A binder to this site on ribonuclease H faces a mixed surface. It has to cover exposed leucine and aromatic side chains while accommodating the lysines, arginine and acidic residues around them, which are costly to remove from water without a polar partner. Our binder is a nanobody of 118 residues. The structures and effects described come from a structure prediction model, not from measurement, and real binding may differ.

Target sequence: MLVHLYTDGGSRGNPGPSAIGFVIYKLDKFNKLDQLDQSGLCIGNTTNNVAEYKALIYALARCQELGAKQVNCFLDSLLVVNQLNGKFKIKDAKLIPLAQKIKTLEKNFEGVSYTYIPREKNRLADSLVNEALNYR

Starting nanobody: EVQLQASGGGLVQPGGSLRLSCAASGITSTILVMSWYRQAPGKQREVVATIDDRGETLYQDSVEGRFTISRDMAKNTVYLQMNSLKPEDTAVYFCNAQLESIPPVEYWGQGTQVTVSS

Predicted structure:
């Protein structure tokens, strides 16, 4: 099963109260997106970048539970996409173990890809983050 | 057909400056990301600097503080201002553009030689 995964993470302050959001779509036989799941939840006080990485960790774990084999991930963070695609080095001590966890999760799939998208194309995941933060 | 034309390379002394430019033509969708890469002899091509559609930038550690990437959205052109050049910056510099699509589509320019030597 091929899924498209949209994730977002954010904080109010950096560091500050933080949340993650994600949306999982399955492509049907006509290449149309059918939503399988969505979630938003608070993750405590952290940074924007930690929240972005954790959103992906939670979402990939959920994709595995749903039986996905190929996961195409879409993020509006150029830094995270470039770090996960090996274009830029991860030097932040808080991010290194999170990236390692993502690398371990990738092994549960036949393939995982990371694509940068503009924020306006990630509105639902962003709204799940904001909704979680607003009702914390 | 999308084409990227890079220019502005040349020979400079250490401590000198160059400004690279890369104009994209034949564009049919939004350019999300423009980047400069470089490849020195015997080395793999590496990203030097990247700029997104919001103007947010990323730099390779070895050039941060010396190089500045910028773009003119109206002209579909990306620039690389290279200051305080070092012999280690000697390479062919390539521009790259990622257009909005699924899967993503990238286009490469030809490349322009930058040589830093005394």
């Amino acid at each position: 099963m091929l899924v498209h995964l949209y994730t977002d993470g954010g904080s109010r302050g950096n560091p500050g109260p933080s949340a993650i959001g994600f949306v999982i779509y399955k492509l049907d036989k006509f290449n149309k997106l059918d939503q399988l799941d969505q979630s938003g939840l608070c993750i405590g006080n952290t940074t924007n970048n930690v929240a972005e990485y954790k959103a992906l960790i939670y979402a990939l774990a959920r994709c595995q539970e749903l039986g996905a084999k190929q996961v195409n991930c879409f993020l509006d963070s150029l830094l995270v996409v470039n770090q996960l695609n090996g274009k830029f080095k991860i030097k932040d001590a808080k991010l290194i173990p999170l990236a390692q966890k993502i690398k371990t999760l990738e092994k549960n799939f036949e393939g995982v890809s990371y694509t940068y998208i503009p924020r306006e194309k990630n509105r639902l995941a962003d709204s799940l983050v904001n909704e979680a933060l607003n009702y914390r | 057909e999308v084409q990227l034309q890079a220019s502005g390379g040349g020979l400079v002394q250490p401590g000198g400056s160059l400004r690279l430019s890369c104009a994209a033509s034949g564009i049919t969708s939004t350019i999300l990301v423009m980047s400069w890469y470089r490849q020195a002899p015997g080395k793999q091509r590496e990203v030097v600097a990247t700029i997104d559609d919001r103007g947010e930038t990323l730099y390779q550690d070895s050039v941060e503080g010396r190089f500045t990437i910028s773009r003119d959205m109206a002209k579909n052109t990306v620039y690389l201002q290279m200051n305080s050049l070092k012999p280690e910056d000697t390479a062919v510099y390539f521009c790259n553009a990622q257009l909005e699509s699924i899967p993503p589509v990238e286009y490469w320019g030809q490349g322009t030689q930058v040589t830093v030597s005394s």

Residues are numbered sequentially along each chain, not by an antibody scheme. At the start, binder V33 in CDR1 and D52 in CDR2 lie against target L78 and Y116, while binder L58, also in CDR2, covers target L78, L79, N82 and F88. CDR3 reaches target F74, T115, K87 and K121, and the framework meets target K87, F88 and K91. Every substitution is made in the binder, on the best design so far, which we call the parent sequence.

## Trial 1: L58->F/P104->D

Binding after L58->F/P104->D is predicted to be much weaker. In the parent sequence, L58 sits among target L78, L79, N82 and F88, and P104 in CDR3 rests on target T115. The variant cannot be placed reliably on the target, so its contacts are unknown. Either the larger ring or the new charge could be responsible, and neither is kept.

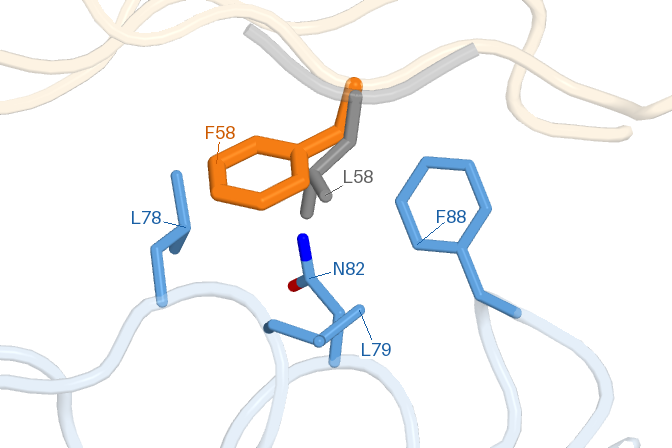
L58->F, with the old side chain in gray, the new one in orange, and target L78, L79, N82 and F88 in blue. Here and below, any dashes link polar atoms that lie close in one sampled model; only those that persist from model to model count as bonds in the text.

## Trial 2: T50->P/L58->F

In the T50->P/L58->F variant, predicted recognition of the target is poorer than in the parent sequence. Binder T50 in CDR2 only grazes target L78, N82 and F88, whereas proline settles against L78 and F88. However, binder F58 lacks leucine's contact with target N82, and binder D52 loses target L78. Proline may disturb the backbone, or the ring may fit poorly. We cannot separate the two, and both are dropped.

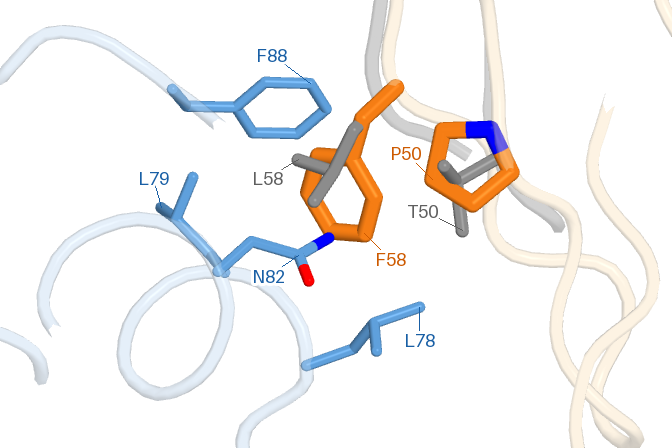
T50->P/L58->F beside target L78, L79, N82 and F88.

## Trial 3: V33->I

Relative to the parent sequence, V33->I makes the modelled interaction stronger. This CDR1 residue touches target L78 and Y116 both before and after. Isoleucine keeps valine's branched, nonpolar character and adds a carbon, so it probably fills the space between the same partners more completely. I33 is carried forward.

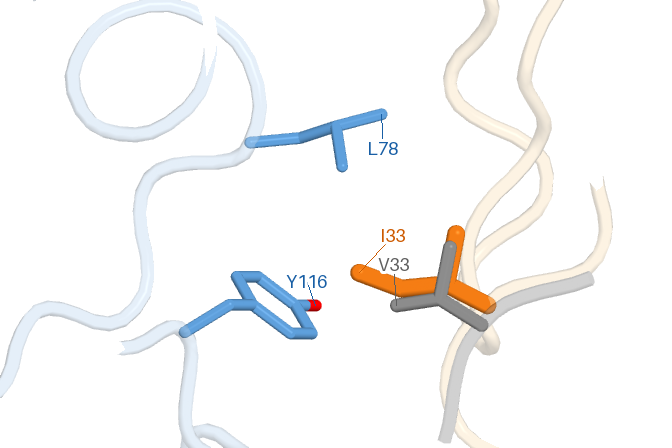
V33->I with target L78 and Y116.

## Trial 4: P104->A

P104->A versus the parent sequence is roughly a tie in predicted binding. Proline lies against target T115, which the smaller alanine only brushes. This suggests that neither that contact nor proline's rigid ring contributes much. The parent sequence keeps P104.

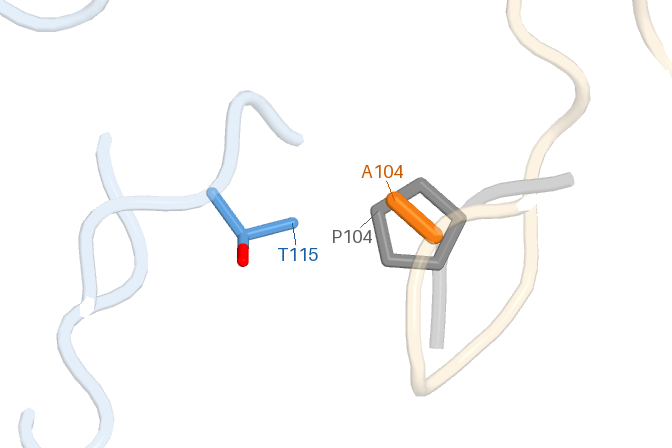
P104->A next to target T115.

## Trial 5: I33->F

Carrying I33->F, the binder is expected to be greatly impaired in binding relative to the parent sequence. Isoleucine fits against target L78 and Y116, but with phenylalanine no trustworthy arrangement of the complex emerges. Both side chains are hydrophobic, so size or shape is the likely difficulty. I33 stays.

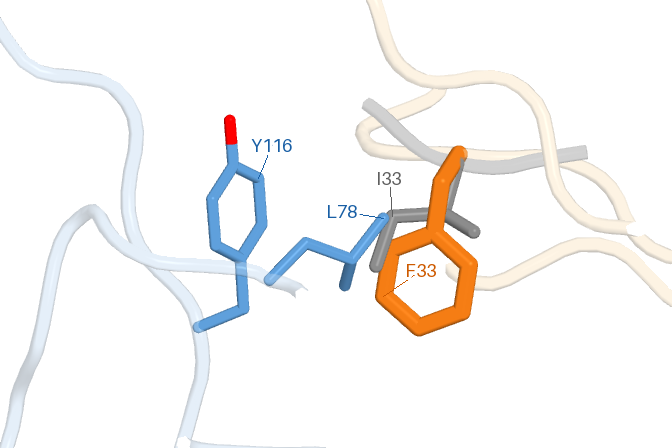
I33->F with target L78 and Y116.

## Trial 6: D53->W

Computed binding after D53->W is far weaker than that of the parent sequence. Binder D53 in CDR2 hydrogen-bonds to target Y116. The variant's placement is too uncertain to read contacts from, although exchanging a small hydrogen-bond acceptor for a bulky indole could both remove that bond and crowd the loop. D53 is retained.

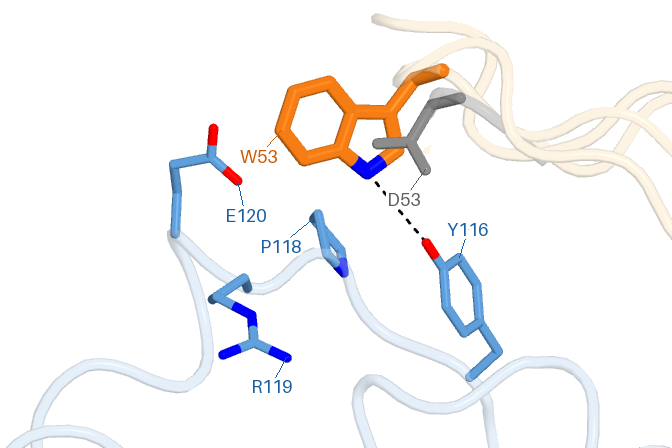
D53->W near target Y116, P118, R119 and E120.

## Trial 7: D52->N

In the D52->N variant, predicted recognition is improved over the parent sequence. Asparagine preserves aspartate's packing against target L78 and Y116 and its hydrogen bond to Y116. Nearby, binder R54 gains its own hydrogen bond to that tyrosine. A plausible explanation is that a neutral amide is easier to bury beside a leucine than a carboxylate of similar shape. N52 joins I33 in the parent sequence.

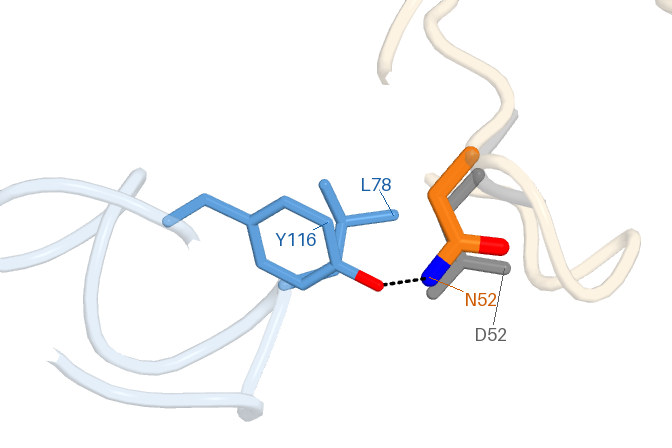
D52->N with target L78 and Y116.

## Trial 8: L58->H

Relative to the parent sequence, L58->H makes the predicted interaction much weaker. Histidine still meets target L79 and F88 but gives up L78 and N82, and the salt bridge from binder E106 to target K87 disappears. Here position 58 changes alone, and we can infer that a flat, polar ring suits this largely nonpolar patch less well than leucine. L58 remains.

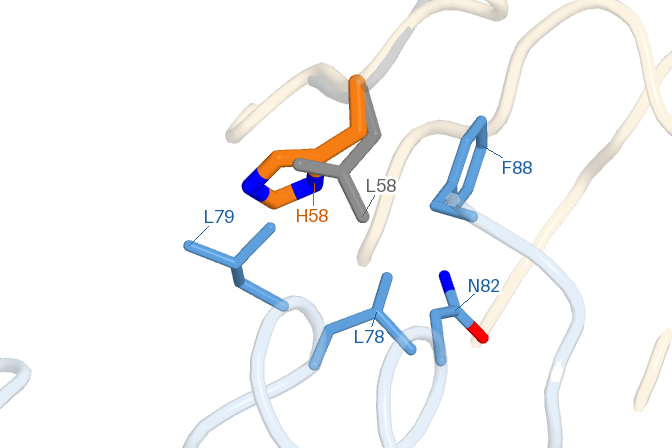
L58->H among target L78, L79, N82 and F88.

## Trial 9: S29->L

Between S29->L and the parent sequence, the advantage in predicted binding goes to the parent by a wide margin. Binder S29 in CDR1 has no consistent contact with the target, and the variant yields no dependable binding geometry. The contacts do not explain this result, though a change in loop shape is possible. Serine is kept.

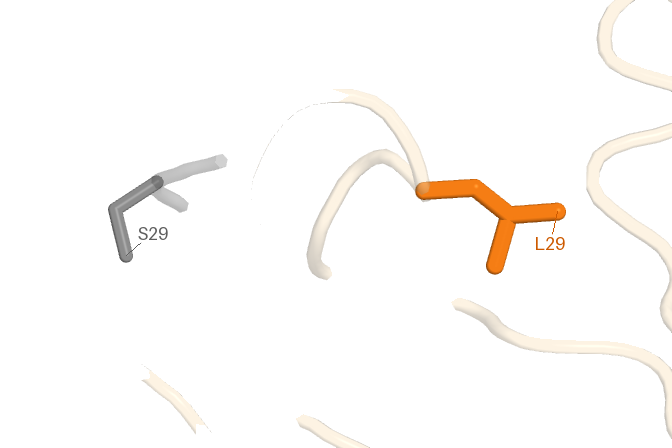
S29->L, with the variant laid onto the parent's pose and no target residue close enough to draw.

## Trial 10: D53->R/P104->D

Carrying D53->R/P104->D, the binder is predicted to bind far less well than the parent sequence. Binder D53 both touches and hydrogen-bonds to target Y116, and binder P104 meets target T115. Where their replacements sit cannot be established. Position 53 is a suspect given trial 6, but D104 was also present in trial 1, so the cause is unresolved. Both substitutions are discarded.

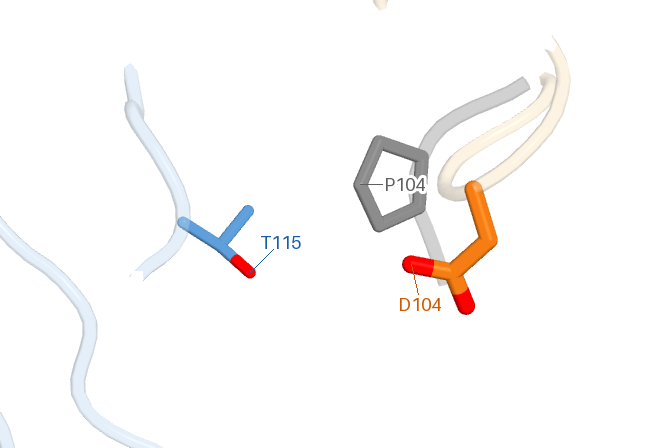
P104->D near target T115, with the variant laid onto the parent's pose.

## Trial 11: R54->T/L58->F

Binding after R54->T/L58->F is expected to be much weaker. Binder R54 in CDR2 hydrogen-bonds to target Y116 and the backbone of target D76, and lies against target R119 despite their like charges. The shorter threonine makes no lasting contact. Binder F58 again misses target N82, and binder E106 loses its salt bridge to target K87. Losing arginine's reach may matter, but its effect is not isolated. The parent sequence stands.

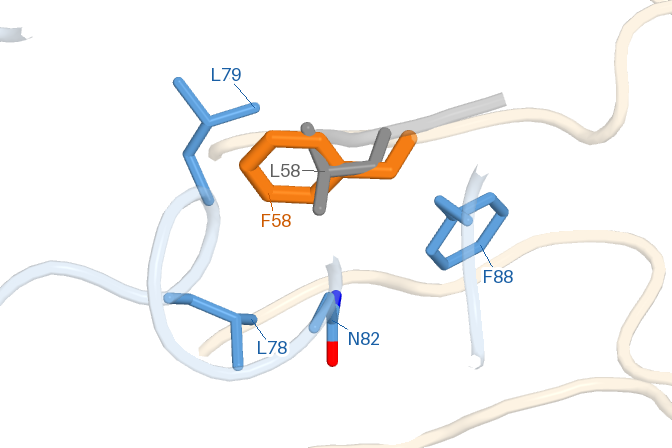
L58->F with target L78, L79, N82 and F88.

## Trial 12: T30->P/L32->N

In the T30->P/L32->N variant, modelled recognition is improved over the parent sequence. Within CDR1, position 30 has no stable target contact in either form, and N32 lies against target Y116 and P118 just as leucine does. Binder D53 gains contact with target P118 but comes near the like charge of target E120. Meanwhile, binder R54 loses its hydrogen bond to target Y116, and binder E100 leaves target P118.

These mixed changes do not clearly explain the gain. Proline might steady the loop, or asparagine might suit a partly exposed position. The substitutions are carried forward as a pair.

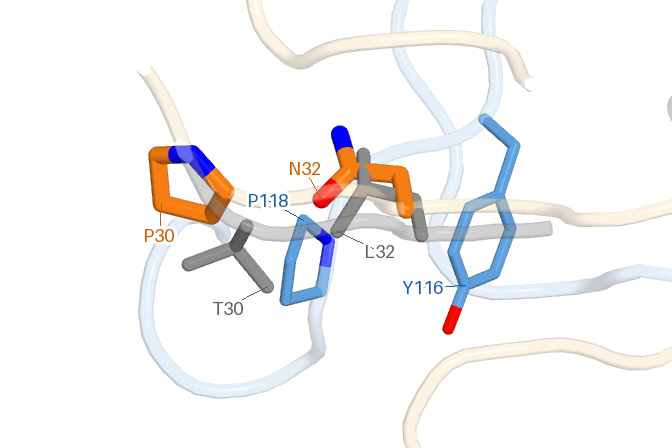
T30->P/L32->N with target Y116 and P118.

## Trial 13: N32->T/I33->W

Relative to the parent sequence, N32->T/I33->W makes the computed interaction far weaker. Binder T32 keeps target Y116 and P118, binder W33 adds target V81 to L78 and Y116, and binder E100 regains target P118. Wider contact need not mean better fit. An oversized ring at position 33 would agree with trial 5, although threonine may share the blame. Neither is adopted.

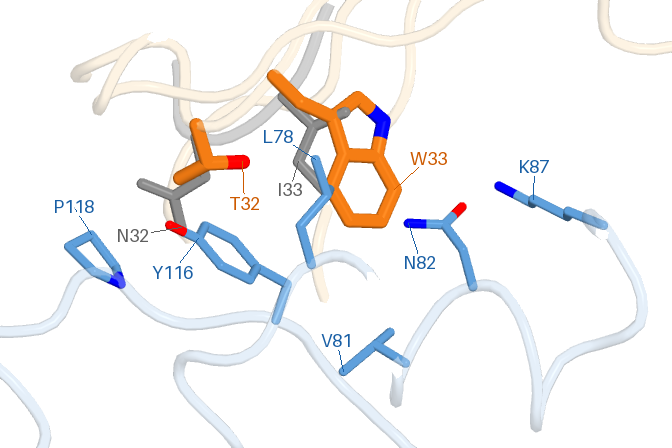
N32->T/I33->W with target L78, V81, N82, K87, Y116 and P118.

## Trial 14: T50->F

For T50->F versus the parent sequence, predicted binding strongly favors the parent. By now binder T50 rests against target L78 and F88. Phenylalanine also reaches target N82 and K87, but binder L58 loses the former and binder V47 the latter. The ring appears to gain its contacts by displacing its neighbors. T50 stays.

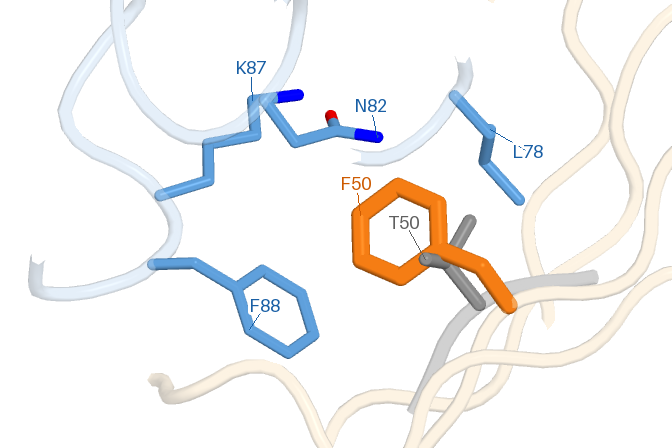
T50->F among target L78, N82, K87 and F88.

## Trial 15: I102->V

Carrying I102->V, the binder is about unchanged from the parent sequence in predicted binding. Binder I102 in CDR3 leans on target F74, while valine only skims target H4 and F74. Close packing here seems to contribute little, and I102 is retained.

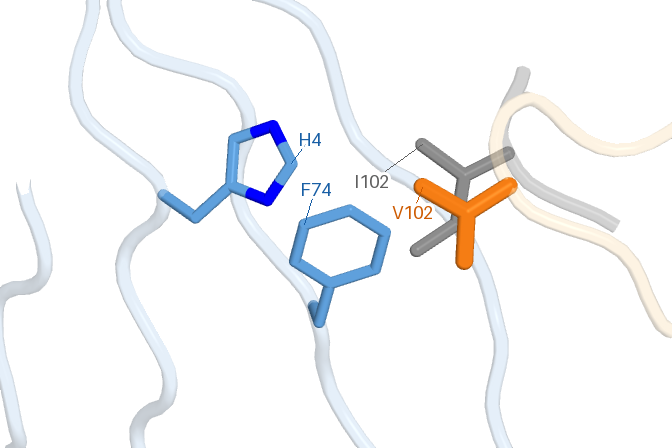
I102->V near target H4 and F74.

## The resulting design

The best design is that of trial 12, which carries T30->P/L32->N/V33->I/D52->N. It is predicted to bind much better than the starting nanobody, and its interface is modelled with confidence.

Final nanobody: EVQLQASGGGLVQPGGSLRLSCAASGITSPINIMSWYRQAPGKQREVVATINDRGETLYQDSVEGRFTISRDMAKNTVYLQMNSLKPEDTAVYFCNAQLESIPPVEYWGQGTQVTVSS

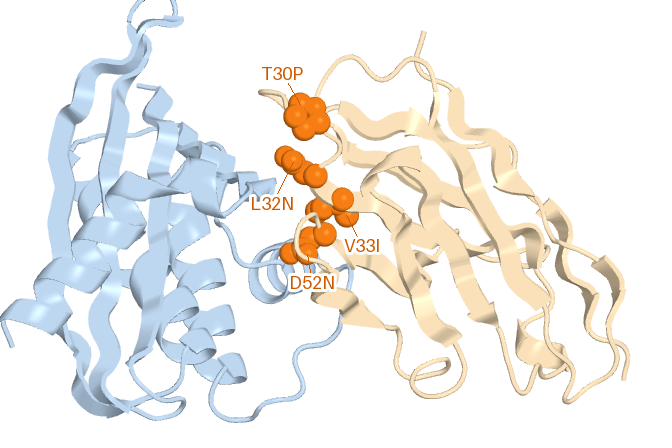
The whole final complex, with the target in pale blue, the binder in pale orange, and the side chains that differ from the start as orange spheres.

## What this target wants

The predictions favor moderately sized side chains over target L78, F88 and Y116: isoleucine at binder position 33, threonine at 50, leucine at 58, and a neutral, hydrogen-bonding asparagine at 52. They also favor P30 and N32 together in CDR1.

Around this core, the favored design keeps polar links from binder D53 to target Y116 and from binder R54 to the backbone of target D76. Binder Y37 and Q60 hydrogen-bond to target K87, and binder D61 and E100 pair with target K91 and K121, respectively, though these binder positions are untested. Smaller nonpolar residues at binder positions 102 and 104 make little predicted difference.

The predictions argue against aromatic rings at binder positions 33, 50, 53 and 58, even where they reach more of the target, and against leucine at 29. With less certainty, because they appear only in combinations, they also disfavor binder T32, P50, R53, T54 and D104.